# Binding beside the terminal arginine of a cupin protein

Let's begin with an arginine, the very last residue of our target, a cupin domain-containing protein from Nitrobacteraceae. It follows a short helix and borders the site where an 80-residue minibinder is modelled. Every structure and binding outcome here is a computed prediction, untested by experiment.

Here is the target: MSVVRDNAEPLAIVFEDDGLVPNNILPFLVYQAAVKLDSRQPEETIERLFEANGWGGTWRNGVFDYLHYHATVHEVLGVARGSARVRFGGDHGQELEIKAGDVAILPAGTGHQRIKASADFCVIGAYPPGAKMEVTRATPENHAKALKTIPNVARPPADPVTGKNGALMPLWR

And here is the starting binder: RALEDFLKNKQNRIVLKRISRYLFLRRFKKPGYEYLFEYAFEEFLEKLRKKEKKFTLAEVIEDFYDHLDEIEEVLKKNFR

The two are predicted to dock like this:
């Protein structure tokens, strides 16, 4: 039995480059309530799902409370516990409430910062193969460098939620 | 009707057009071709209007990607 709900379809949101946060031509993707979490081991449910779809280097943590992005990698965040309000796309982006069972998929350059979170908020983060993660603050110097790096970040091998035939594949073609 | 329902969602329209333009320009790297995208995109939408099924954003973008070969032939015949 799949841990992903039948017919899971992501919301797609495009964030424009705002001069400090580059964002990406590729859309930010959010699967709402897509993962059927094991009540005893929700973190492992998400880790296994991401790894089965080729996204690795997993970690368990929150989301930093300051604006940042990753210019060198695409990132997936799966919510294992609790909830948070997170601003995606920089100051002109969008605040979203994310909660256990949700999965956010951030193309390289996507600004994000946590605004508020429940005490038990826990996300699983993961990256495509060969990723070298870094944390980049939104400055003009970093923006200029990121514009040269972001186009070269390789597409992932599969949608981290729905697999090789998942919606990410055409959406990030 | 199904395509019009799909396009009533503003985010579907924005994302579809943005990604389709990106794929078009990536495929056809010629000066001036950016002006042909609107023509090609409208031709594509007319073909979708004949279909009577529900659409997801991912399916429509995949259909556009697959349509690029047909677009190339139309452009060669009419525009160079």
């Amino acid at each position: 039995m799949s841990v992903v709900r039948d017919n899971a379809e992501p919301l797609a949101i495009v964030f424009e480059d705002d001069g400090l946060v580059p964002n990406n031509i590729l859309p930010f993707l959010v699967y709402q309530a897509a993962v059927k979490l094991d009540s005893r081991q929700p973190e492992e449910t998400i880790e296994r799902l991401f790894e089965a779809n080729g996204w690795g280097g997993t970690w368990r943590n929150g989301v930093f409370d300051y604006l940042h992005y990753h210019a060198t990698v695409h990132e997936v965040l799966g919510v294992a516990r609790g909830s948070a309000r997170v601003r995606f796309g920089g100051d002109h982006g969008q605040e979203l409430e994310i909660k256990a069972g949700d999965v956010a998929i951030l193309p390289a350059g996507t600004g994000h910062q946590r605004i508020k979170a429940s005490a038990d908020f826990c996300v699983i983060g993961a990256y495509p193969p060969g990723a070298k993660m870094e944390v980049t603050r939104a400055t003009p110097e970093n923006h200029a460098k990121a514009l040269k790096t972001i186009p070269n970040v390789a597409r992932p091998p599969a949608d981290p939620v729905t697999g090789k035939n998942g919606a990410l594949m055409p959406l990030w073609r | 009707r199904a395509l019009e329902d799909f396009l009533k969602n503003k985010q579907n329209r924005i994302v579809l057009k943005r990604i389709s333009r990106y794929l078009f320009l990536r495929r056809f790297k010629k000066p001036g071709y950016e002006y042909l995208f609107e023509y090609a995109f409208e031709e594509f939408l007319e073909k979708l209007r004949k279909k009577e099924k529900k659409f997801t954003l991912a399916e429509v973008i995949e259909d556009f990607y697959d349509h690029l070969d047909e677009i190339e032939e139309v452009l060669k015949k009419n525009f160079r």

The binder faces the target with its second and fourth helices. Each mutant is made from the running best, initially this starting design.

## 1. R18N + L57V

Binder R18, on helix 2, lies against target V14 and I25 and forms a salt bridge with E16. Binder L57, on helix 4, touches target L171. Where R18N + L57V is made, predicted affinity falls sharply. No reliable pose emerges. Both side chains shorten and may lose their reach, but we cannot separate their effects.

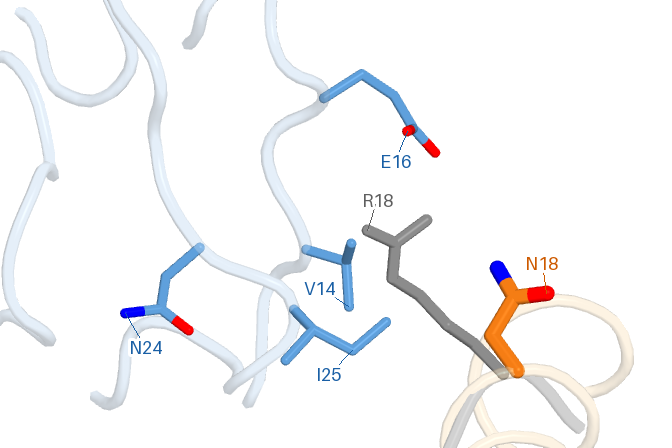
R18N is overlaid on the earlier pose, with the old side chain gray, the new one orange, and target V14, E16 and I25 blue. Throughout, dashed lines are the polar contacts of just the one model drawn; the text counts only contacts that most of the models share.

## 2. V15L + R26Q

On helix 2, V15 nestles among target A12, V14 and P27, while R26 hydrogen-bonds to the backbone of target R173, close to positively charged target R155. After V15L + R26Q, the binder is expected to hold on far more loosely than the running best does. Its placement becomes uncertain, so any relief of charge repulsion is apparently outweighed.

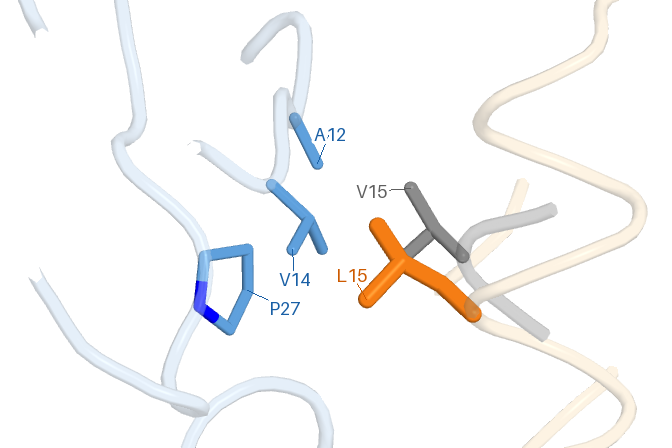
V15L is shown with target A12, V14 and P27.

## 3. R18F

Now we change R18 alone, with its contacts to target V14, I25 and E16. The predicted outcome for R18F, compared with the running best, is a large loss. There is no dependable pose to inspect. Phenylalanine offers packing but no polar group, which may matter here.

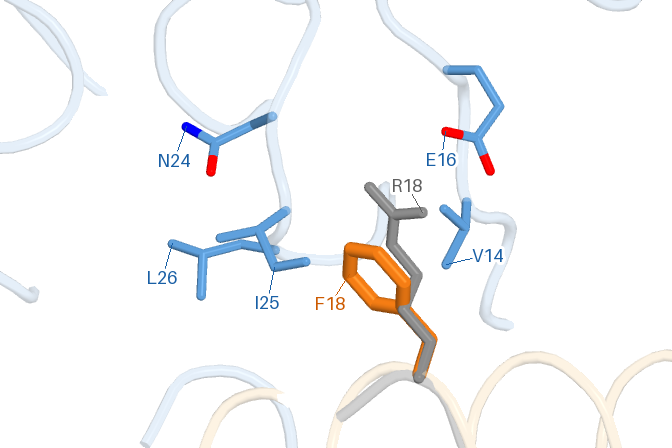
R18F is overlaid on the earlier pose beside target V14, E16 and I25.

## 4. R26A + L57V

Binder R26 bonds to the target's R173 backbone, and binder L57 meets target L171. It would seem that R26A + L57V leaves predicted affinity much lower. The binder finds no convincing placement. Trimming may cost both contacts, though neither edit is tested alone.

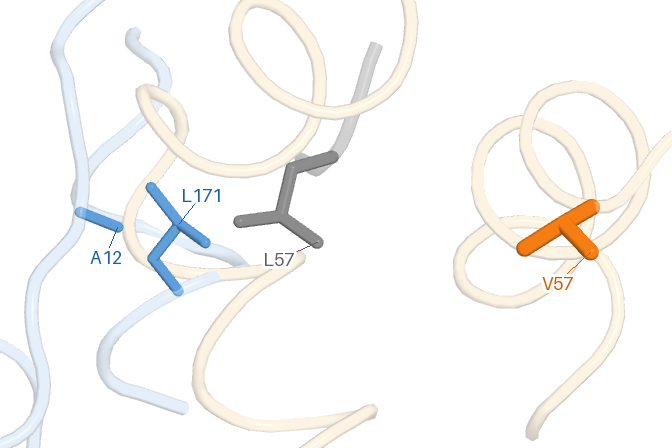
L57V is overlaid on the earlier pose near target A12 and L171.

## 5. Y22F

Y22, on helix 2, rests on target I25 and hydrogen-bonds to target R155. With Y22F, the modelled complex seems more loosely bound. The pose is uncertain, but only the hydroxyl has gone, suggesting that it helps in this design.

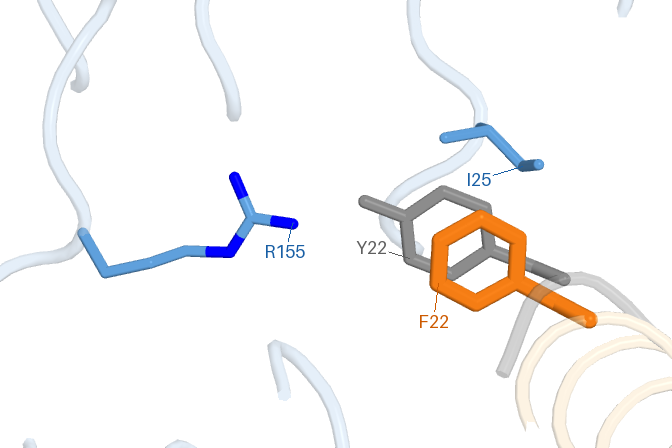
Y22F is shown with target I25 and R155.

## 6. R18W

We return to R18, packed against target V14 and I25 and paired with E16. Next to the running best, the R18W variant is predicted to bind about equally well. Tryptophan touches target V14 and E16 and hydrogen-bonds to the I25 backbone. Meanwhile, binder Y22 loses its bond to target R155, and binder L23 its packing against target R173. The ring NH, absent from phenylalanine, may compensate for the salt bridge. We keep the starting design.

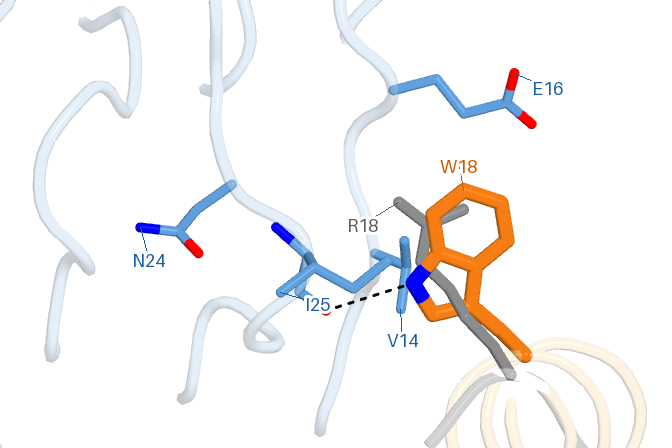
R18W is shown with target V14, E16 and I25.

## 7. R18E + I19H

Binder R18 pairs with target E16, and its neighbour I19 leans on target P27. Where R18E + I19H is made, computed affinity drops. Without a trustworthy pose we can only speculate: glutamate may repel E16, or histidine may suit the nonpolar proline poorly.

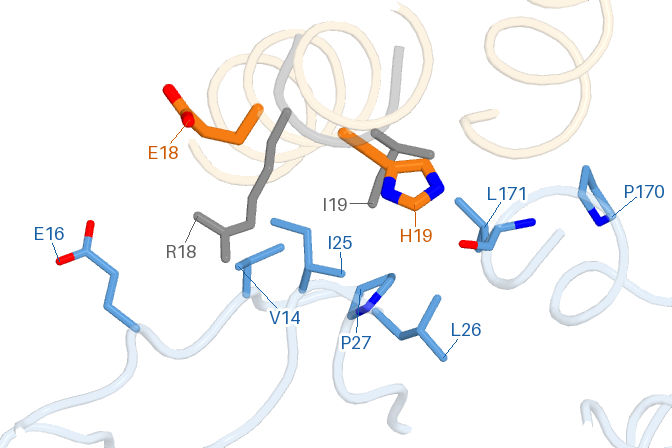
R18E + I19H is shown with target V14, E16, I25 and P27.

## 8. A58R

A58, on helix 4, sits against A167 in the target's last helix. After A58R, the binder is predicted to hold on far more loosely than the running best does. No clear pose results, plausibly because arginine cannot fit where the helices approach closely.

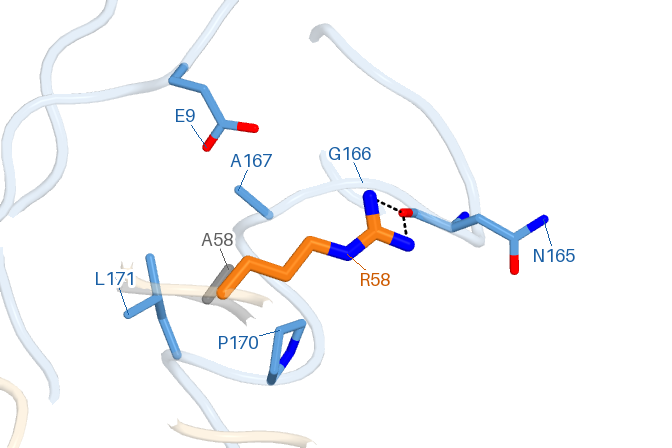
A58R is shown with target E9, A167, P170 and L171.

## 9. I19L

Here I19, touching target P27, becomes its isomer. The predicted outcome for I19L, against the running best, is a gain. Leucine keeps the P27 contact. Binder I61 now reaches target L171, and binder Y65 bonds to the target's P170 backbone, although Y22 loses its bond to target R155 and L23 its packing against target R173. Moving the side chain's branch may let the helices settle better. We carry I19L forward.

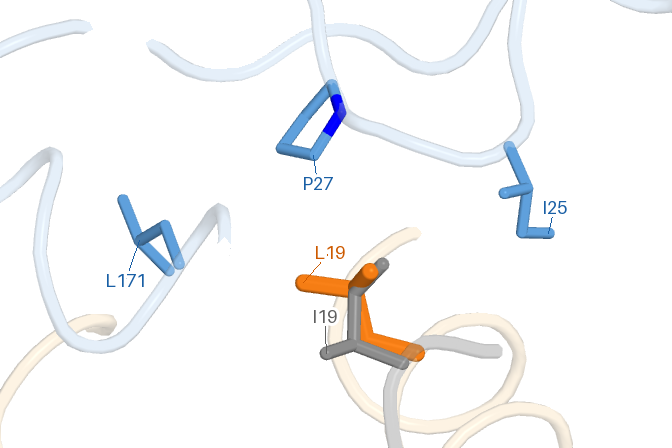
I19L is shown with target I25, P27 and L171.

## 10. Q11I

Q11, on helix 2, originally bonds to the target's A12 backbone, but in the running best it only grazes target L11, A12 and I13. It would seem that Q11I leaves predicted affinity far lower. No reliable pose remains. Isoleucine cannot hydrogen-bond through its side chain, but such faint contacts hardly explain so large an effect.

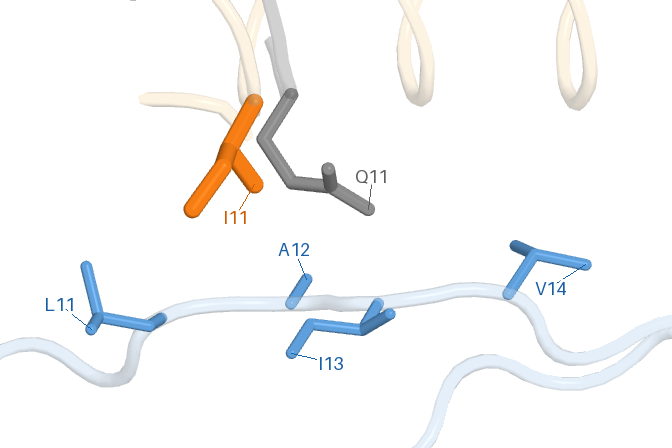
Q11I is shown with target L11, A12, I13 and V14.

## 11. R18H + L23Y

Binder R18 still contacts target V14, I25 and E16, while L23, further along helix 2, just brushes target R173. With R18H + L23Y, the modelled complex seems more tightly bound.

Histidine keeps the packing and trades the salt bridge for a bond to the target's I25 backbone, as tryptophan does. Tyrosine lies against target R173 and hydrogen-bonds to the backbone of P170, L171 and R173. Binder Q11 regains its bond to target A12, while Y65 loses its bond to target P170. Backbone bonding probably helps, though neither edit can take sole credit. We keep both.

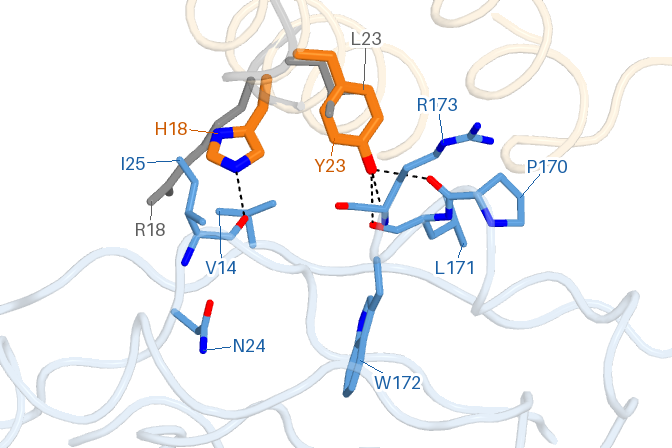
R18H + L23Y is shown with target V14, I25, P170, L171 and R173.

## 12. Y23K

Now we replace that tyrosine, which engages target P170, L171 and R173. Next to the running best, the Y23K variant is predicted to bind far worse. Lysine retains only the R173 contacts and brings positive charge near target R155. Binder R26 loses its backbone bond and I61 its packing, although Y65 gains contacts with target P170. Losing the ring and hydroxyl likely hurts, perhaps compounded by repulsion.

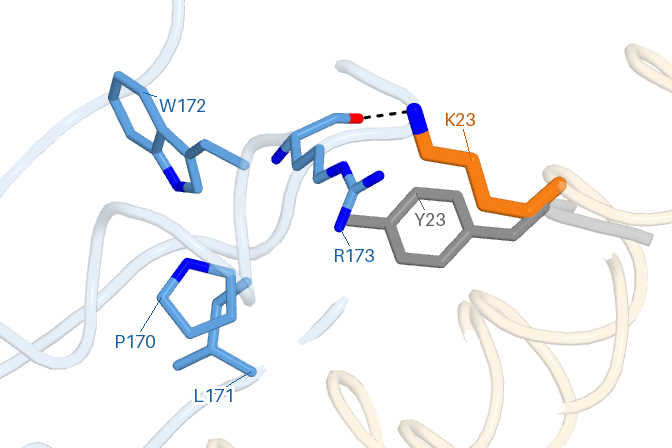
Y23K is shown with target P170, L171, W172 and R173.

## 13. E59S

E59, on helix 4, makes no lasting contact with the target. Where E59S is made, predicted affinity climbs. Serine makes no lasting contact either, so the contacts leave this result unexplained. E59S joins the running best.

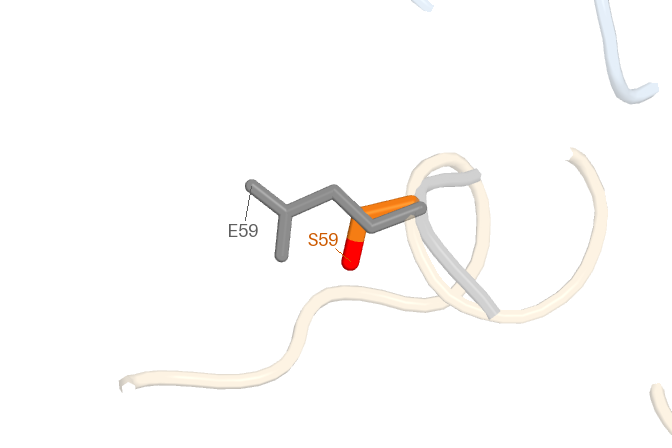
E59S is shown with no target residue close enough to draw.

## 14. Y23R

Consider Y23 again, lying against target R173 and bonded to the backbone there and at P170 and L171. After Y23R, the binder is expected to hold on far more loosely than the running best does. Arginine keeps only the R173 contacts. Binder L19 and I61 both leave target L171, and binder R26 loses its backbone bond. As with lysine, a flexible cation seems a poor substitute for tyrosine.

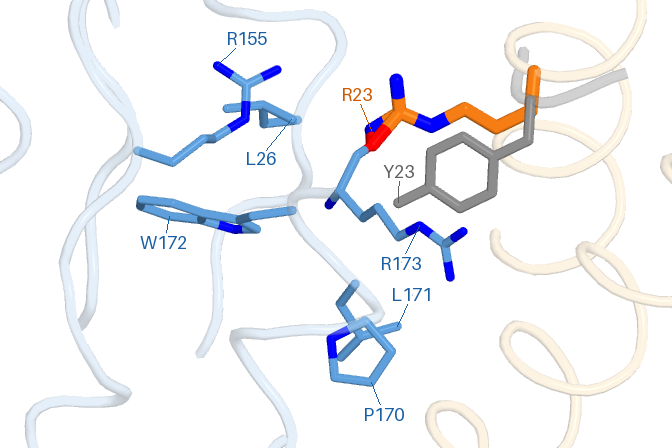
Y23R is shown with target R155, P170, L171 and R173.

## 15. L19I

Binder L19 now touches both P27 and L171 on the target, and this edit restores isoleucine. The predicted outcome for L19I, compared with the running best, is a loss. Isoleucine reaches only P27, suggesting that leucine's shape helps by bridging the two. We keep leucine.

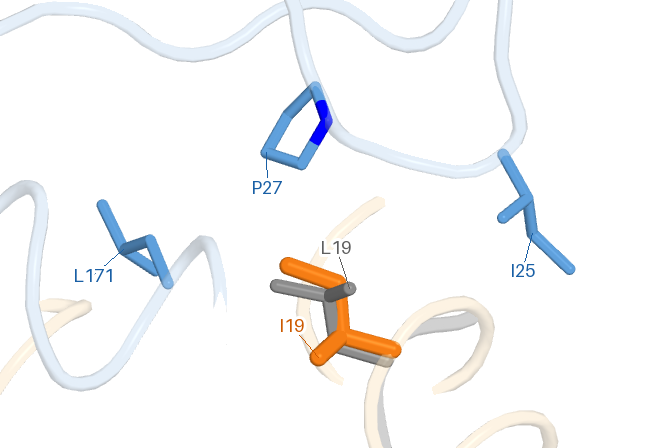
L19I is shown with target I25, P27 and L171.

## What this target wants

The overall best carries R18H + I19L + L23Y + E59S. Its interface is confidently modelled, and it is predicted to bind far better than the start.

Here is its sequence: RALEDFLKNKQNRIVLKHLSRYYFLRRFKKPGYEYLFEYAFEEFLEKLRKKEKKFTLASVIEDFYDHLDEIEEVLKKNFR

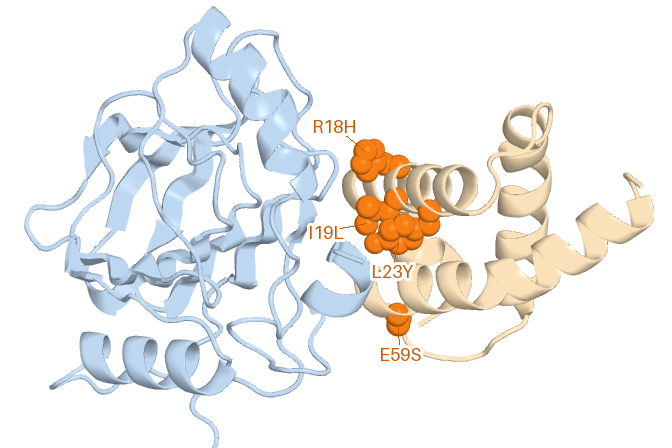
The final complex shows the target in pale blue, the binder in pale orange, and side chains that differ from the start as orange spheres.

So what do the predictions favor? On helix 2, they favor packing combined with hydrogen bonds to the target's backbone. That means tyrosine at binder position 23 for the target's tail, leucine at 19 to span target P27 and L171, and glutamine at 11 beside target A12. Position 18 seems to need both packing against target V14 and a polar anchor, which histidine, arginine and tryptophan each supply. Binder V15, Y22 and R26 are worth keeping, though V15 and R26 are only ever changed alongside another residue.

On helix 4, the favored design sets nonpolar L57, A58 and I61 against the target's last helix, with binder E62 forming a salt bridge to target R173 and Y65 resting against it. Serine at 59 is preferred to glutamate for reasons we cannot see. The predictions argue against lysine or arginine at 23, phenylalanine at 18 or 22, isoleucine at 11 or 19, and a bulky arginine at 58.